Interviewer: The target is a Rap1a immunity protein domain-containing protein from Colwelliaceae, possibly just one domain of it, and the design is an 84-residue minibinder.

Target sequence: MKSPFTKALSFIIALGLSLSAYADTRIEQVWSCTLNDGKSMDDVKALNHKWVKYVNKAVKGGDIQSYVATAIVGKMAVFIFVDSFPNMGSWTAKEAAMDAEEGKKLNEAFDEIAECQSNSLYSVEES

Starting design: GIDEIVAEIESLIEAARSPRLTLEQQLAAFGFAAEQLEERFNAAREEAGNGPEAKAIKKELKRKRKVLQKEIFGSAAAVYLQLQ

Co-folded model of the target and the binder:
């Protein structure tokens, strides 16, 4: 008995099941951003620290980390956020937390200090 | 004009939100809307040059990109979780 599920899942199975079923996997969101005029990386770090506290309080289980990376070589005006979540459920709960009042205020504050040109989501495992 | 492009993109977004679609169909529909957004707005922006019309187009493009990114990431996360 083969359901339409089998046909619809064929094109997805090769990507999803083999990667997520067998590894100690985290979900990471990567942002590439530039500072708005008159703002500093100290502003970014201070706000990001508040964000990390908020999301760990709001998301059951916590274990959310965030890194701010600045270029040594490359596009010198670009800085990177890397937000690391224990799993996709954590990332999804963080999205819900960012829709709440405190999350919206944090997003507005981020928009005042930086503009982000890319946003990507990765399944990440140690190799 | 830009108003017509905005209306067409908004119609695609609304269609993608239909509760009748599966998660995979929603993801594909939002992806199509994002492709249409980029094609139509970039063409309109290049035709408008550097005037006030181009600035308005760029502002709307940024707004729609944010909406579509939120929908695409949410739909993709839902598909990912369904496959677990």

How does the design sit?

Designer: Every structure and binding effect here is computed, not measured. The binder lays its third helix across target helices and strands. Its Lys62, Lys66 and Lys70 form salt bridges with the target's Glu115, Asp111 and Asp99, respectively. Farther along, its Phe73, Ala77, Tyr80 and Leu81 cover a largely hydrophobic target patch that includes Ile27, Met88, Trp91 and Leu121. Each variant is compared with the parent sequence, meaning the best design so far.

Interviewer: What happens with K62G and A77I? Lys62 pairs with the target's Glu115, and Ala77 rests against its Met88 and Trp91.

Designer: The variant ranks lower, and its placement on the target is uncertain. Glycine gives up a charge and may loosen the helix, while isoleucine may crowd a snug site. Either could be responsible.

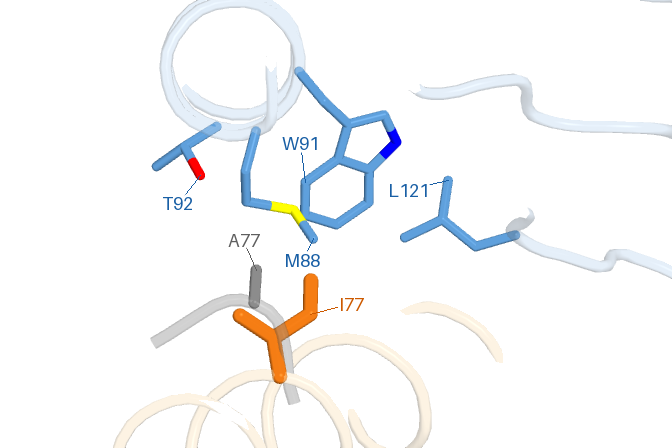
A77I beside the target's Met88, Trp91, Thr92 and Leu121, with the old side chain gray, the new one orange and target residues blue. Here and below, any dashes link polar atoms that lie close in one sampled model; the text goes by what most predictions agree on, which may be fewer bonds.

Interviewer: How about K66S with F73E? Lys66 pairs with the target's Asp111, while Phe73 lies against its Trp91, Asn119, Ser120 and Leu121.

Designer: Predicted binding is reduced, and no reliable binding mode emerges. Serine cannot form a salt bridge, and burying glutamate beside tryptophan and leucine is probably costly, though the effects can't be separated.

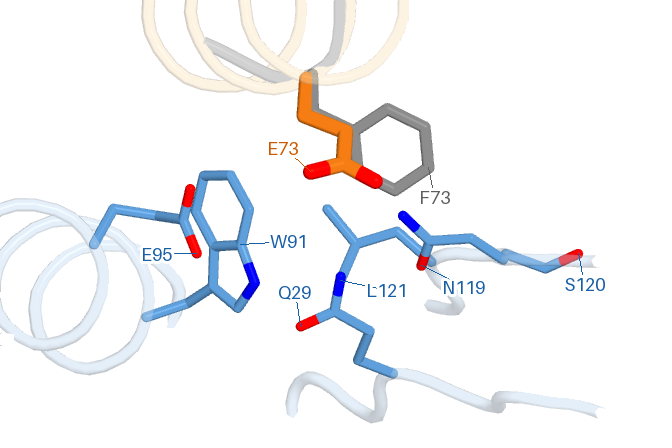
F73E, overlaid on the parent's pose, near the target's Trp91, Asn119, Ser120 and Leu121.

Interviewer: And L81M, where leucine touches the target's Met88?

Designer: Predicted affinity increases, making this the parent sequence. Met81 keeps that contact, and the binder's neighboring Tyr80 gains a hydrogen bond to the target's Ser123. The flexible, unbranched side chain may let this end of the helix settle more comfortably.

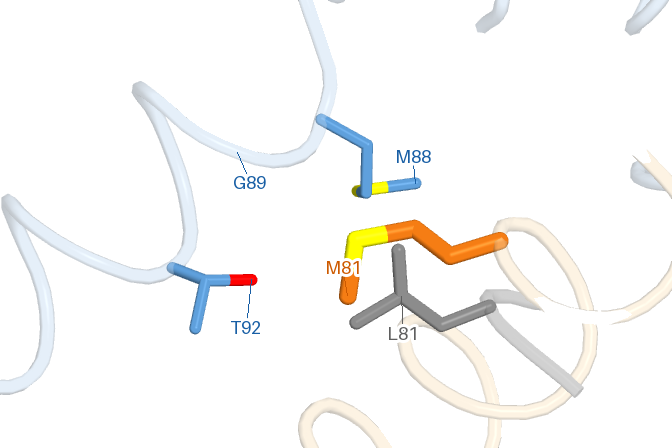
L81M with the target's Met88, Gly89 and Thr92.

Interviewer: What does F73L do alone, replacing the ring that meets the target's Trp91 and Asn119 through Leu121?

Designer: It ranks lower, with no dependable position on the target. Leucine is still hydrophobic, so that property alone seems insufficient. Its shorter, branched shape may fail to span the site.

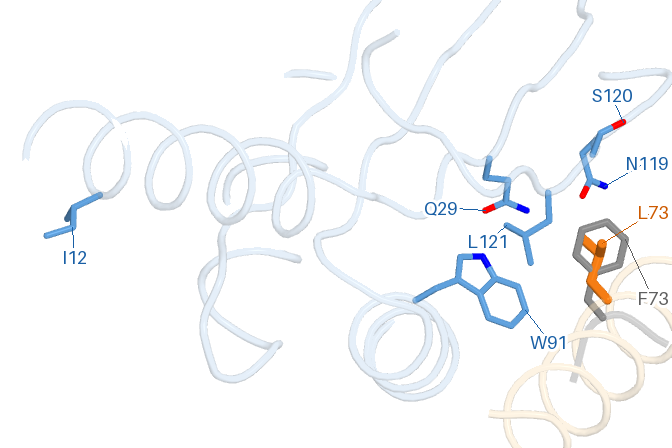
F73L among the target's Gln29, Trp91, Asn119, Ser120 and Leu121.

Interviewer: Take E46D and A78P, in the binder's second and third helices. Neither original residue consistently touches the target.

Designer: Predicted binding is greatly reduced, and the docking becomes uncertain. Proline is my main suspect, because it lacks the backbone hydrogen a helix needs and lands right beside the binder's Ala77. Aspartate also suits helices less well than glutamate and may contribute.

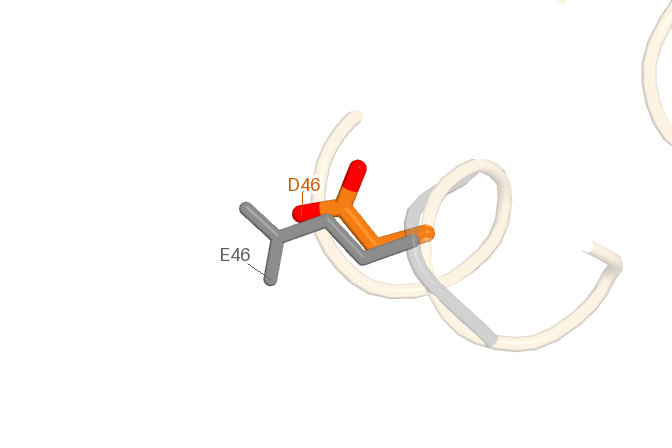
E46D, overlaid on the parent's pose, with no target residue near enough to draw.

Interviewer: What about A77S, at the alanine facing the target's Met88 and Trp91?

Designer: Predicted affinity decreases sharply, and the binder finds no convincing placement. Serine adds little bulk, so the likely trouble is its hydroxyl, which would shed water to enter a nonpolar site. Its weaker helix preference could matter too.

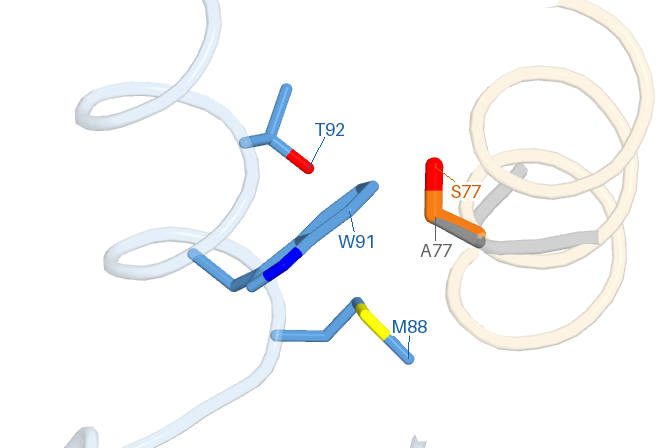
A77S facing the target's Met88, Trp91 and Thr92.

Interviewer: How do F73M and G74Y fare? Phe73 covers the target's Trp91 and Asn119 through Leu121, while Gly74 only grazes Trp91.

Designer: This variant ranks far higher and becomes the parent sequence. Met73 keeps the same partners, and Tyr74 lies against the target's Glu95. The binder also shifts, so that in its second helix Glu38 meets the target's Ser118, while Asn42 contacts the target's Gln117 and hydrogen-bonds to its backbone. Methionine may offer reach with flexibility, and tyrosine adds surface where glycine has no side chain, but neither can take sole credit.

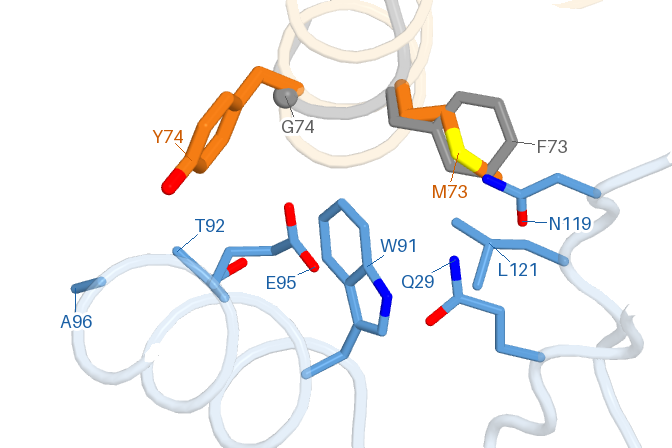
F73M and G74Y with the target's Trp91, Glu95, Asn119 and Leu121.

Interviewer: Then Y74R, exchanging the ring on the target's Glu95 for a positive charge?

Designer: Predicted binding is much reduced. Arg74 still touches Glu95 and forms salt bridges with it and the target's Asp99, but the binder's Glu38 and Asn42 lose their hold on the target's Ser118 and Gln117. I infer that tyrosine supports the orientation that engages the second helix, and that local charge pairing can't make up for losing it.

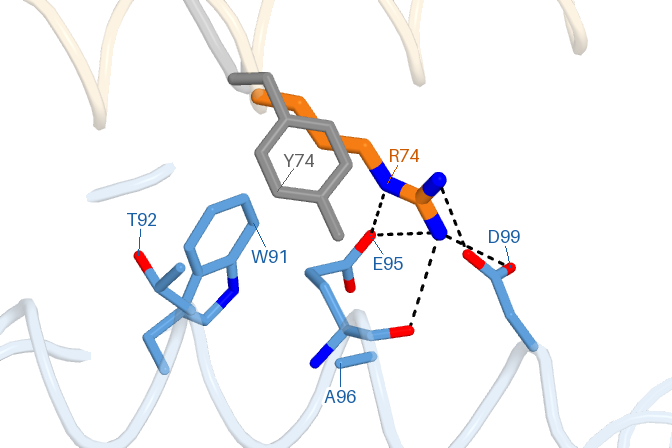
Y74R near the target's Trp91, Glu95 and Asp99.

Interviewer: What of R45A with R65F? In the parent, Arg45 lies against the target's Glu115 in a salt bridge, and Arg65 hydrogen-bonds to the backbone of its Gln117.

Designer: The pair ranks lower. Neither replacement stays in contact with the target. This strand presents a carboxylate and exposed backbone, which probably call for long hydrogen-bond donors, though each arginine's share is unknown.

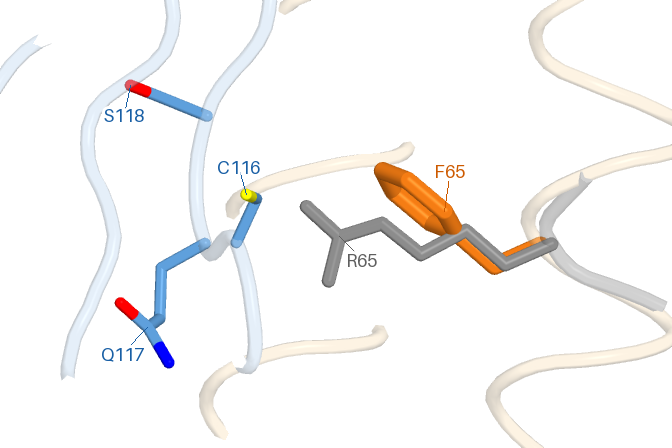
R65F alongside the target's Cys116, Gln117 and Ser118.

Interviewer: Consider K70N and A77L. Lys70 pairs with the target's Asp99, and Ala77 sits against its Met88 and Trp91.

Designer: There is a large decrease in predicted affinity. Asn70 trades the salt bridge for a hydrogen bond to the target's Glu95. Leu77 touches the target's Met88 and Leu121, while its Trp91 now meets the binder's Tyr74, and its Ile27 loses the binder's Tyr80. Leucine may be wedging the helix out of place, and the missing charge may add to the cost.

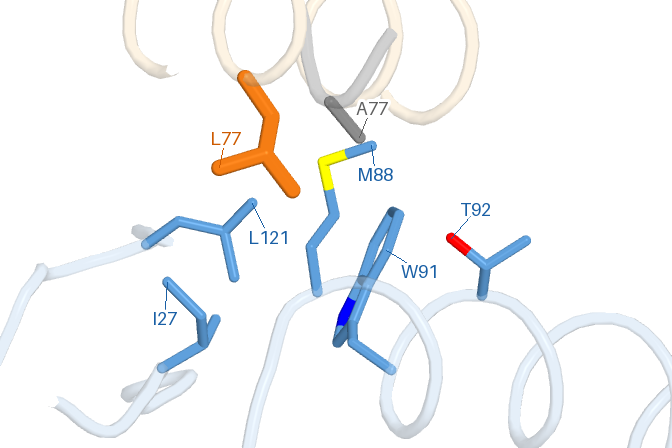
A77L among the target's Ile27, Met88, Trp91 and Leu121.

Interviewer: And if A77L comes with K66E? That changes the same alanine and the lysine paired with the target's Asp111.

Designer: It ranks far below the parent, with no trustworthy pose. Glu66 would probably repel Asp111, and leucine may again be too bulky. Crowding fits every variant with a large residue at binder position 77, but each carries another substitution, so it remains an inference.

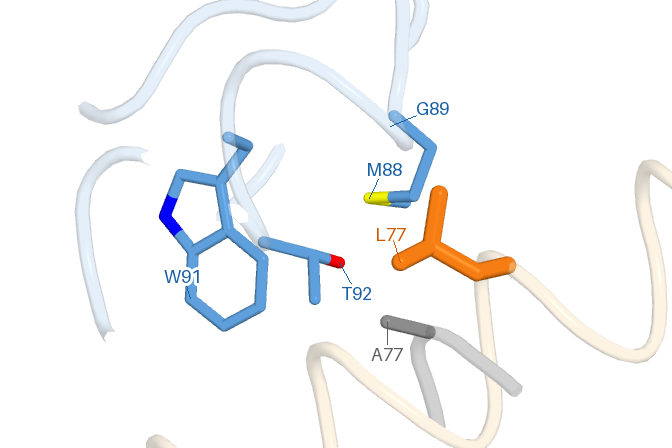
A77L, overlaid on the parent's pose, by the target's Met88, Gly89, Trp91 and Thr92.

Interviewer: What does M81F do to the methionine resting on the target's Met88?

Designer: Predicted binding is reduced. Phe81 keeps Met88 and also reaches the target's Gly89, so the contacts don't explain the drop. A rigid ring may simply fit less well.

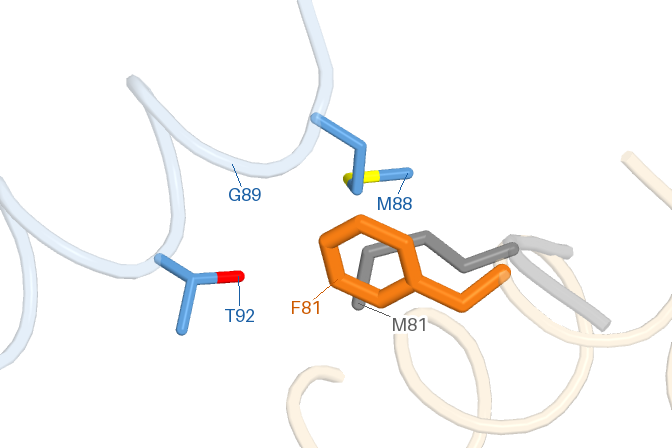
M81F next to the target's Met88, Gly89 and Thr92.

Interviewer: How about Q69Y and K70Y? Gln69 touches the target's Asn119, and Lys70 pairs with its Asp99.

Designer: Predicted affinity decreases steeply. Tyr69 keeps the Asn119 contact and hydrogen-bonds to the target's Gln29 and Asn119, but Tyr70 only brushes its Glu95 and Asp99. The binder's Tyr74 gains the target's Thr92, while Lys62 loses its salt bridge to the target's Glu115 and Met73 slips off its Ser120. Removing a positive charge and adding bulky rings seems to cost more than the new hydrogen bonds return.

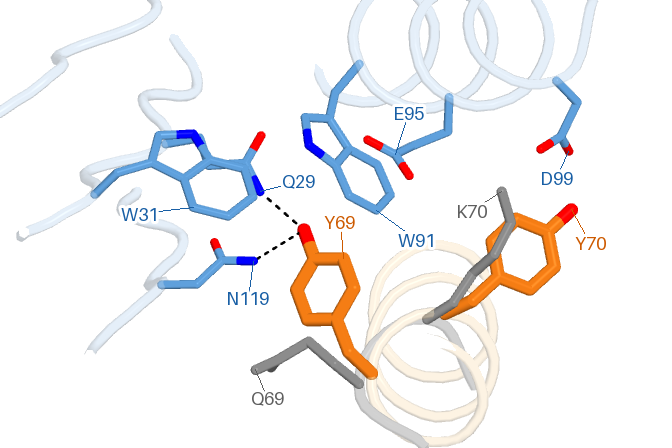
Q69Y and K70Y with the target's Gln29, Glu95, Asp99 and Asn119.

Interviewer: What about Q69E and K70R, at those same positions facing the target's Asn119 and Asp99?

Designer: Predicted binding is improved, and both are carried into the parent sequence. Glu69 stays against Asn119 and adds a hydrogen bond to it. Arg70 forms salt bridges with the target's Glu95 and Asp99 and hydrogen-bonds to the Glu95 backbone. Arginine's broad charged tip plausibly suits this acidic pair, although either substitution could supply the gain.

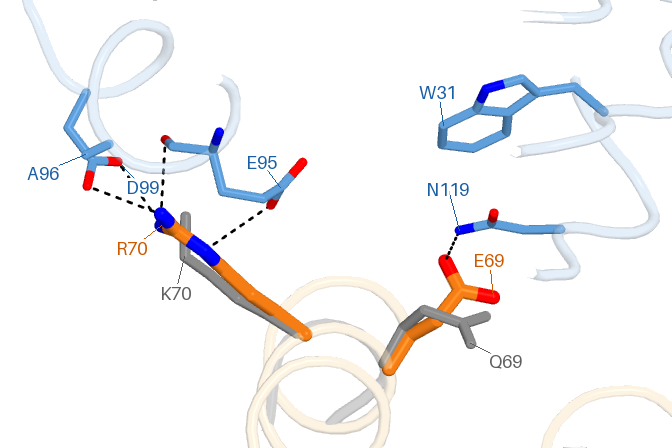
K70R and Q69E with the target's Glu95, Asp99 and Asn119.

Interviewer: Take E69T and Y80L. Glu69 hydrogen-bonds to the target's Asn119, while Tyr80 covers its Ile27 and Met88 and hydrogen-bonds to its Ser123.

Designer: The variant ranks much lower. Thr69 scarcely reaches Asn119, and Leu80 retains only Met88. Both side chains are shorter, and leucine has no hydroxyl, so lost reach and lost hydrogen bonds are the likely causes.

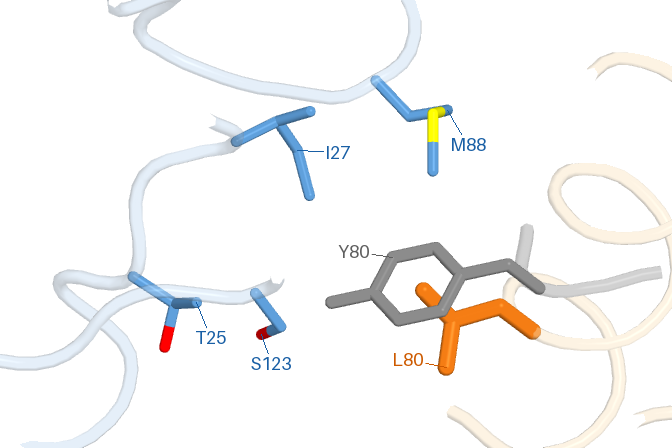
Y80L near the target's Thr25, Ile27, Met88 and Ser123.

Interviewer: And K62Y with M81N? Lys62 now pairs with the target's Asp111 and Glu115, and Met81 touches its Met88.

Designer: Predicted binding is essentially unchanged, so the parent stays. Tyr62 lies against the target's Glu115 and Cys116, hydrogen-bonding to the latter's backbone, and Asn81 still touches Met88. The binder's Glu38 gains a hydrogen bond to the target's Ser118, and Arg65 replaces Asn42 in packing against the target's Gln117. The binder's Tyr80 loses its bond to the target's Ser123. Gains and losses may cancel, or both positions may be fairly tolerant.

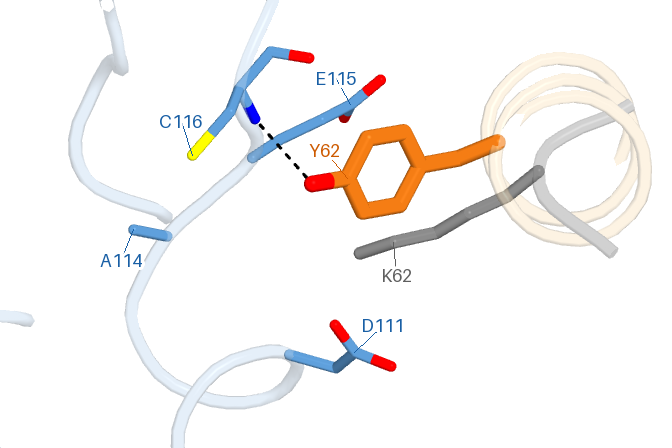
K62Y beside the target's Asp111, Ala114, Glu115 and Cys116.

Interviewer: What happens with E38H and N42T? Glu38 touches the target's Ser118, and Asn42 meets its Gln117, with a hydrogen bond to the backbone.

Designer: Predicted affinity decreases. His38 takes up a hydrogen bond to the Gln117 backbone, but Thr42 makes no lasting contact. The binder's Arg45 also loses the target's Glu115, and Arg65 loses its own bond to Gln117. These polar contacts appear to depend on one another.

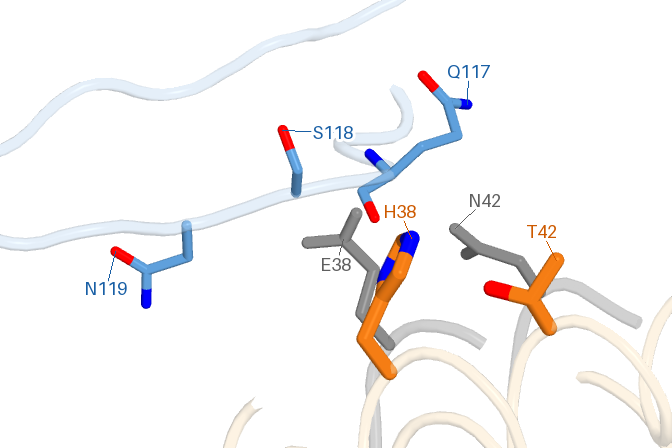
E38H and N42T along the target's Gln117, Ser118 and Asn119.

Interviewer: Which design comes out best?

Designer: The one carrying L81M, F73M, G74Y, Q69E and K70R. It ranks far higher than the start and has a confidently predicted interface, though whether it really binds is unknown.

Final design: GIDEIVAEIESLIEAARSPRLTLEQQLAAFGFAAEQLEERFNAAREEAGNGPEAKAIKKELKRKRKVLEREIMYSAAAVYMQLQ

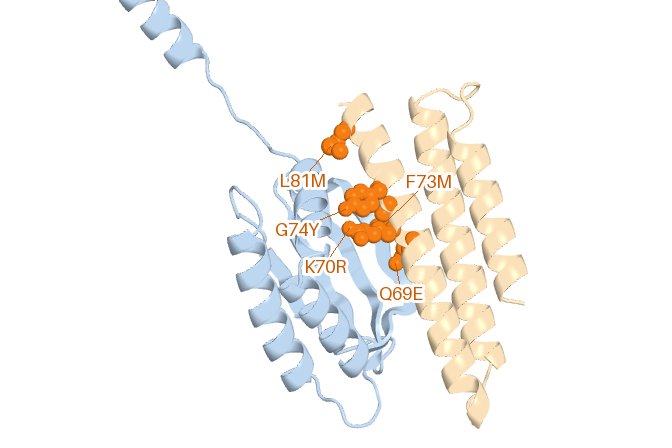
The final complex, with the target pale blue, the binder pale orange and side chains that differ from the start as orange spheres.

Interviewer: So what does this target want from a binder?

Designer: The predictions favor a helix fitted closely to the target's Met88, Trp91 and Leu121. On the binder, that means a small, nonpolar Ala77, a long, hydrophobic Met73 together with an aromatic Tyr74, and Tyr80 reaching the target's Ile27 and Ser123. Methionine does better than leucine or phenylalanine at position 81.

Around that core, they favor positive residues at binder positions 45, 66 and 70, facing the target's Glu115, Asp111 and its Glu95 and Asp99 pair. The binder's Glu38, Asn42, Arg65 and Glu69 supply polar partners for the target strand from Gln117 to Asn119. Position 62 appears more flexible, accepting tyrosine alongside M81N. Much of this evidence comes from paired substitutions.

The predictions argue against a hydroxyl at binder position 77, leucine at 73 and arginine at 74, and probably against bulk at 77, proline in the binding helix or loss of positive charge opposite the target's acidic residues. They favor a new contact mainly when the rest of the interface stays seated.